# Tuning a minibinder against a CHRD domain-containing protein

The target is a CHRD domain-containing protein from Alphaproteobacteria, or possibly one domain of it.

Target sequence: MSLPKLTTMAAAIAMLAAPAFAEQMMFTADLTPGAEVPPTDSSGSGSADVTVDTDAMTVSWTTTVEGLTGDPVAAHMHGPAEEGENAPPVIDMSDNLMEGSADITEEQIGQLQDGLLYVNVHTAQYPDGEVRGQLKAAE

Starting binder: VAAEASPATLEFFRMDNRIGKRYMPLINAAPKEERIDIIIAMYRELYENAPEMLDQDPDINKEQQLAFYESQIKDYEEKRRQLQ

Co-folded model of the target and the binder:
Amino acid sequence: MSLPKLTTMAAAIAMLAAPAFAEQMMFTADLTPGAEVPPTDSSGSGSADVTVDTDAMTVSWTTTVEGLTGDPVAAHMHGPAEEGENAPPVIDMSDNLMEGSADITEEQIGQLQDGLLYVNVHTAQYPDGEVRGQLKAAE
Amino acid sequence: VAAEASPATLEFFRMDNRIGKRYMPLINAAPKEERIDIIIAMYRELYENAPEMLDQDPDINKEQQLAFYESQIKDYEEKRRQLQ
């Protein structure tokens, strides 16, 4: 009596398979009072994780904040600007700060890759921004 | 304990968000050479609409906020001059 021999190649294939084809680019920002222009005297901080889907031409985010002087009243991605410059808002996050998505342009994707977009969180005490951070490619 | 925003401050941010939401797609869709003028127009509209909202605001200083808008206009007018 012989037993059939089975190759375990299916397990290796499953372990080696990347997630199905997502055209995704990932960026992070550390949100600090010192990054504001001018810097704020806040004790707050935060982070943003941003994903671009180049097939859908969408940007999505998850954001955390803590230690702010009050609840966020607005939040945006701004650009193009380097650290030390202010720029207009270009992507609205205000209704969905913690987790949301929006359309993005090819030019804005290039600005993200060049580190020229930043996240800014506004509070009543800091109407022009309490904490800010440039979005940088995730390592 | 974080302080809640006053009703006046919330109305200011409603005005700010309304104007910003109108201008963002205009800026994003415009050719690069036209964007500076659209950005300046946005800050001028904010400058024109903010005093009424901020006159009754206990928290946001009107003069400081108007000076911020003026500084943005000045910075973008300088950028426009540098591109010409």

All structures and outcomes here are computed predictions, not measurements.

## A2→P and N17→R

Would dropping this double mutant mean missing a better binder?

Result: Yes, it is predicted to bind better. In helix 1, N17 only grazes the target, whereas R17 forms salt bridges with target D92 and D95, displacing binder K21 from D95. P2, in a loop, loosens the contact with target G70. The charge pairing is the likelier benefit, though neither substitution is tested alone. This mutant becomes the working design.

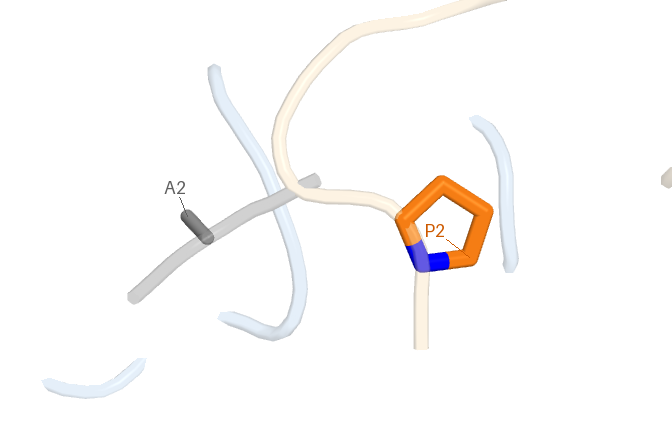
A2→P, with the old binder overlaid on the new pose and no target residue near enough to draw; close-ups show old side chains gray, new ones orange and target residues blue. Dashes in these pictures mark polar contacts in a single prediction; the text follows the consensus of the predictions, so the two can differ.

## Q65→F

Does binding get worse or better with Q65→F?

Result: Much worse, the prediction says. Q65 in helix 3 hydrogen-bonds to target D128. Phenylalanine instead lies against target P127, which loses its contact with binder I60. Binder F13 and I27 also lose contacts, suggesting that the ring disturbs the surrounding fit.

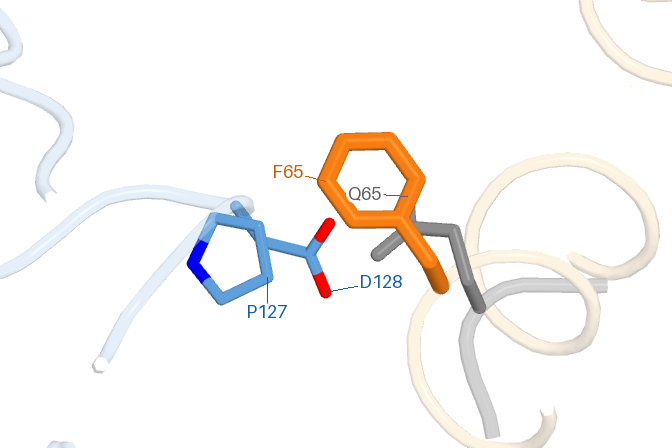
Q65→F beside target P127 and D128.

## F13→Y

How would F13→Y change engagement with the target?

Result: It sharply weakens predicted engagement. F13 in helix 1 nestles against target V73, A74, H122 and P127. Tyrosine gains a hydrogen bond to the target's T123 backbone but gives up A74 and H122. The added hydroxyl probably prevents the ring from seating as snugly.

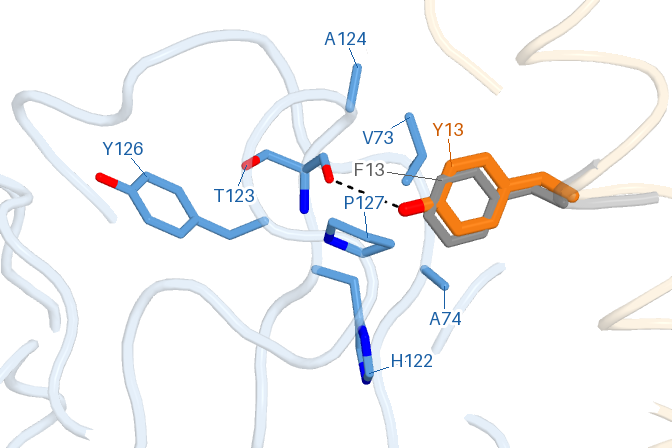
F13→Y among target V73, A74, H122, T123 and P127.

## Q65→E

Is Q65→E better, worse or the same as the working design?

Result: About the same in predicted binding, so Q65 stays. Glutamate loses the hydrogen bond, brings a like charge near target D128 and rests on P127. That bond thus seems dispensable, and bulk better explains phenylalanine's failure here.

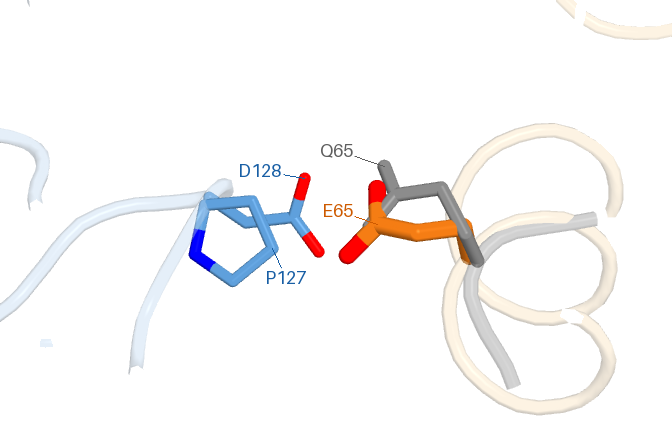
Q65→E beside target P127 and D128.

## R17→F

True or false: R17→F would outperform the working design.

Result: False, it is predicted to underperform. The salt bridges to target D92 and D95 vanish, and the binder shifts as the ring settles against target H76 and P89 through D92. The new packing apparently cannot repay the lost charge pairing.

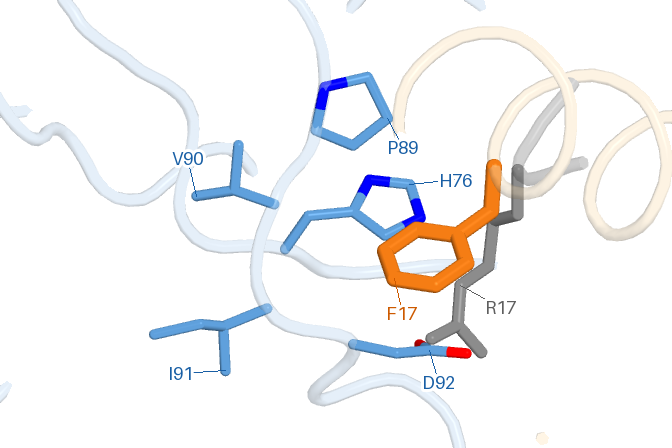
R17→F near target H76 and P89 through D92, with the old binder overlaid on the new pose.

## R35→K

Would skipping R35→K mean missing a better binder?

Result: No, predicted binding is about the same, and R35 stays. Lysine preserves this helix 2 position's salt bridge with target E107, so either positive side chain seems to serve.

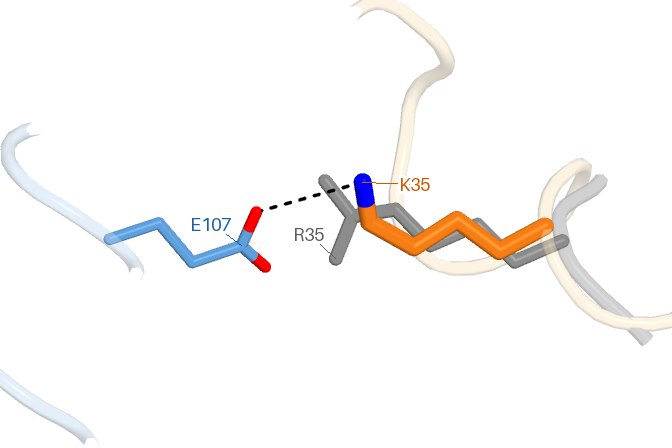
R35→K beside target E107.

## N28→Q

Does N28→Q make binding worse or better?

Result: Better, according to the prediction. N28 in helix 1 hydrogen-bonds to target Q108. Glutamine keeps that bond, adds one to target E107 and touches T105, plausibly because its extra carbon extends the amide's reach. Q28 joins the working design.

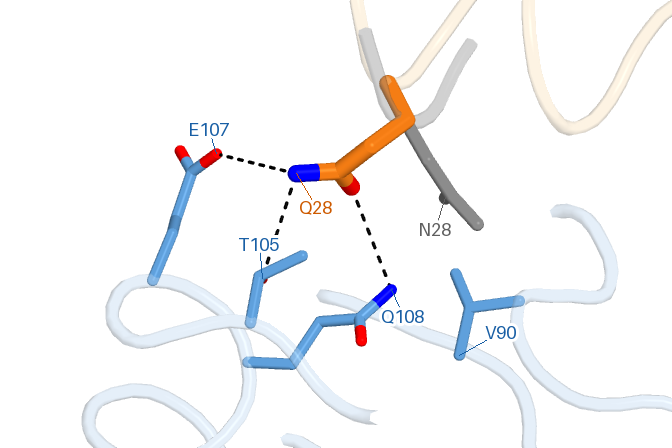
N28→Q near target V90, T105, E107 and Q108.

## R17→G and I27→L

What would R17→G with I27→L do to engagement?

Result: Predicted engagement falls steeply, and the binder adopts a different pose. Glycine forfeits the salt bridges to target D92 and D95 and may destabilize helix 1. In the same helix, I27 rests on target P88, whereas L27 merely brushes V73. Either substitution could be responsible.

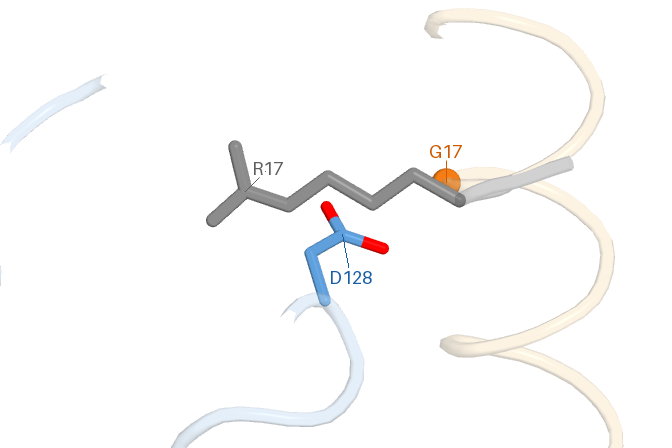
R17→G near target D128, with the old binder overlaid on the new pose.

## F13→W and K21→R

Is F13→W with K21→R better, worse or the same?

Result: Far worse by prediction, with no reliable placement of the binder. Tryptophan may be too large for F13's site around target V73, A74, H122 and P127, while K21 in helix 1 only skims target D92 beforehand. This mutant cannot separate the two effects.

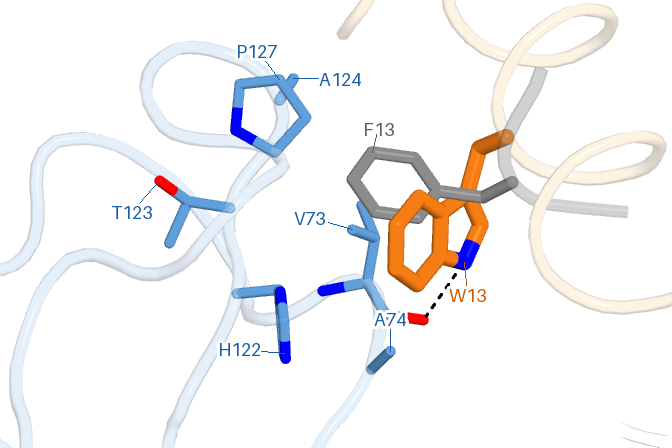
F13→W among target V73, A74, H122 and P127.

## M42→L

True or false: M42→L would beat the working design.

Result: False, the two roughly tie in predicted binding, so M42 stays. Both side chains reach from helix 2 to just graze target P88, leaving the contact much as it is.

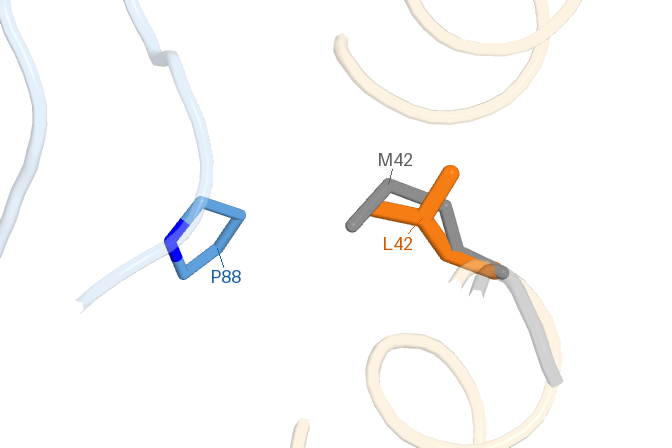
M42→L beside target P88.

## I39→L

Would leaving out I39→L mean losing a better binder?

Result: No, predicted binding declines steeply. Leucine still meets target P88 from helix 2, but binder I27 loses P88 and binder M24 loses target I91. Moving the side chain's branch point may upset how these hydrophobic residues fit together.

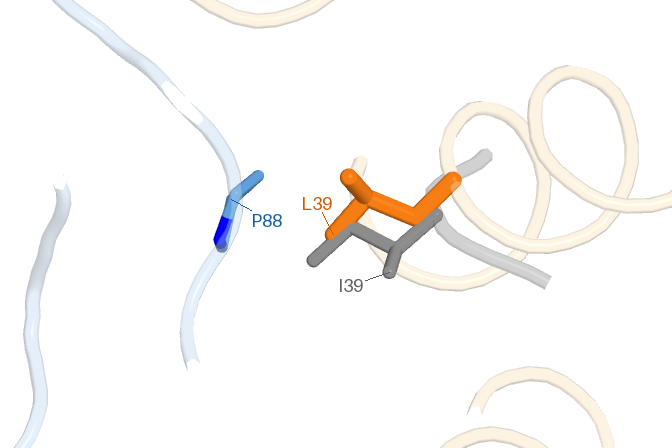
I39→L against target P88.

## K79→H

Is binding worse or better with K79→H?

Result: Worse, as modelled. K79 in helix 3 lightly touches target E85 and N86, while histidine makes no lasting contact. A long, positive side chain may suit the acidic E85 better than a shorter, mostly neutral one.

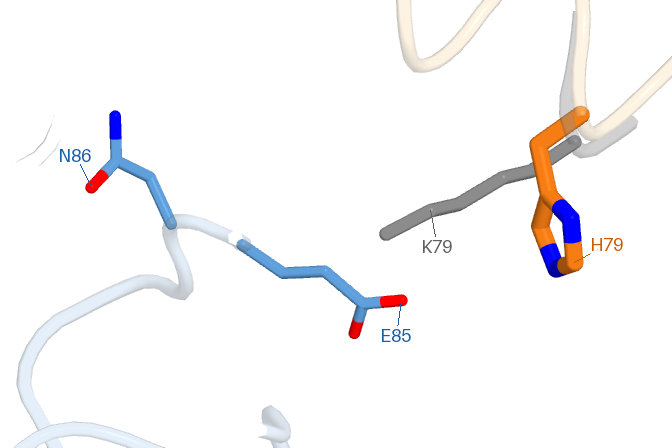
K79→H near target E85 and N86.

## I39→F

How would I39→F affect engagement?

Result: It greatly weakens predicted engagement. The ring keeps contact with target P88, and binder Q28 gains a hydrogen bond to the target's V90 backbone, but binder Q72 loses its packing against target N86. Since leucine also fails, the site seems to need isoleucine's shape as well as its hydrophobicity.

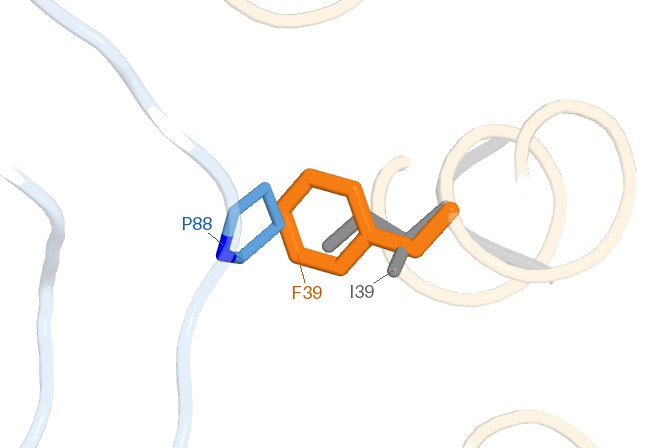
I39→F against target P88.

## I60→S

Does I60→S come out better, worse or the same?

Result: Far worse in predicted binding. I60, in a loop, covers target P127, whereas small, polar serine holds no contact. Binder F13 also slips off target A74 and H122, hinting that I60 supports a shared hydrophobic patch.

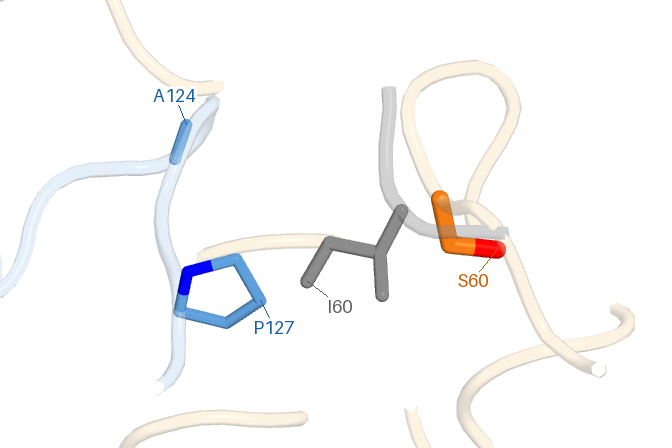
I60→S near target A124 and P127.

## F13→W

True or false: F13→W alone would outperform the working design.

Result: False, it is predicted to do far worse, again without a trustworthy pose. Tryptophan is therefore enough to cause the failure without K21→R. As with tyrosine, the site around target V73, A74, H122 and P127 seems to resist anything larger than phenylalanine.

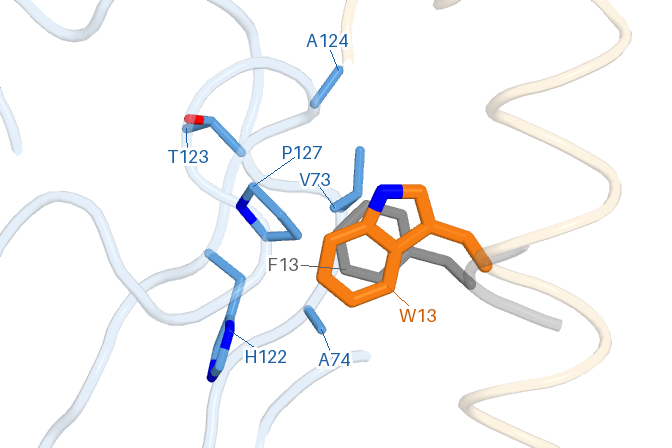
F13→W among target V73, A74, H122 and P127.

## P2→S and K79→Y

Would discarding this double mutant mean missing a better binder?

Result: No, predicted binding drops sharply. Serine brushes target D71 just as proline does, while tyrosine loses K79's light contact with target E85 and N86. That echoes K79→H, but these small changes neither explain the size of the drop nor single out a cause.

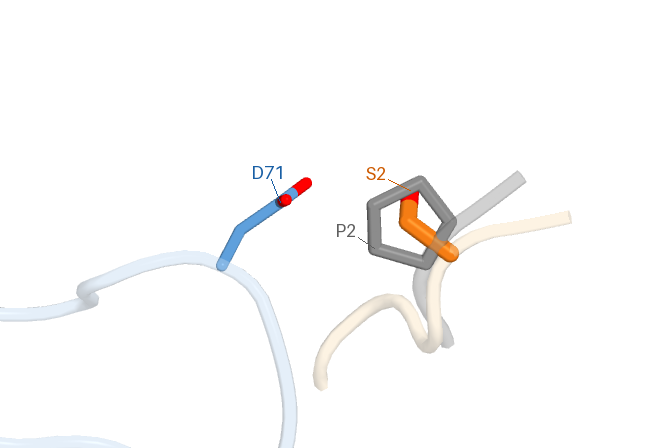
P2→S near target D71.

## F68→L

Does binding worsen or improve with F68→L?

Result: It is predicted to worsen greatly. Both side chains lie against target D128 from helix 3, so the contacts offer little explanation. Leucine may simply fill the space less well than a broad ring.

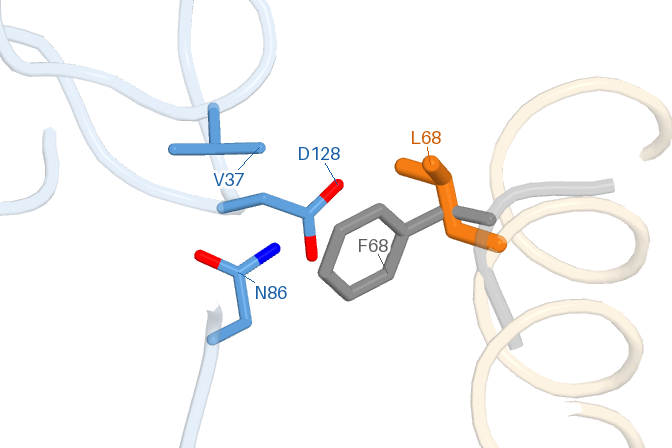
F68→L near target V37, N86 and D128.

## G20→N

How would G20→N change engagement?

Result: It strengthens predicted engagement. G20 in helix 1 has no stable target contact, whereas asparagine reaches target P89. It probably fills a gap, and replacing glycine may also steady the helix. N20 joins the working design.

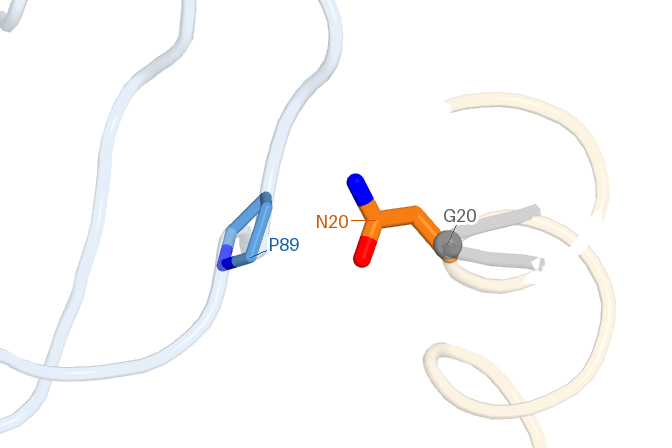
G20→N beside target P89.

## The best design

The best design carries A2→P, N17→R, G20→N and N28→Q. It is predicted to bind far better than the starting binder, with a confidently modelled interface.

Final binder: VPAEASPATLEFFRMDRRINKRYMPLIQAAPKEERIDIIIAMYRELYENAPEMLDQDPDINKEQQLAFYESQIKDYEEKRRQLQ

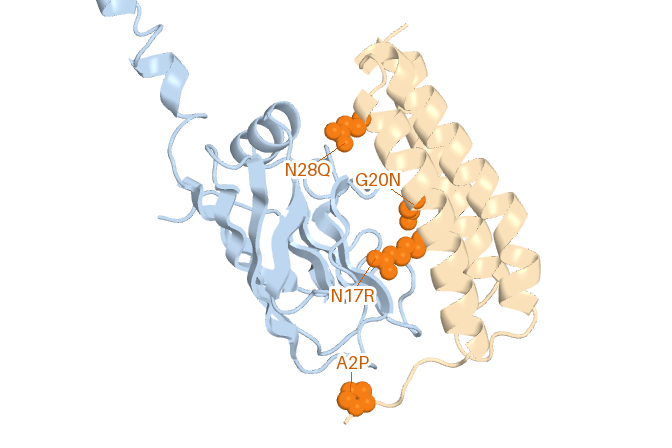
The final complex, with the target pale blue, the binder pale orange and changed side chains as orange spheres.

## What this target wants

The predictions favor closely fitted hydrophobic side chains in two areas. Binder F13 sits against target V73, A74, H122 and P127, with I60 also on P127 and F68 nearby on D128. Binder M24, I27 and I39 cover the target's P88 to I91 stretch, where asparagine at binder position 20 adds a contact with P89.

Around these patches, the predictions favor positive charge facing the target's acids: R17 for D92 and D95, K32 and either arginine or lysine at 35 for E107, and K79 for E85. Glutamine is preferred to asparagine at 28, although its hydrogen bonds are not evident in the final model. Position 42 tolerates leucine, and 65 tolerates glutamate.

The predictions argue against larger rings at 13, phenylalanine at 17 or 65, serine at 60 and histidine at 79. Even swaps that keep a side chain hydrophobic, such as I39→L, I39→F and F68→L, carry a large predicted cost, so shape appears to matter as much as chemistry.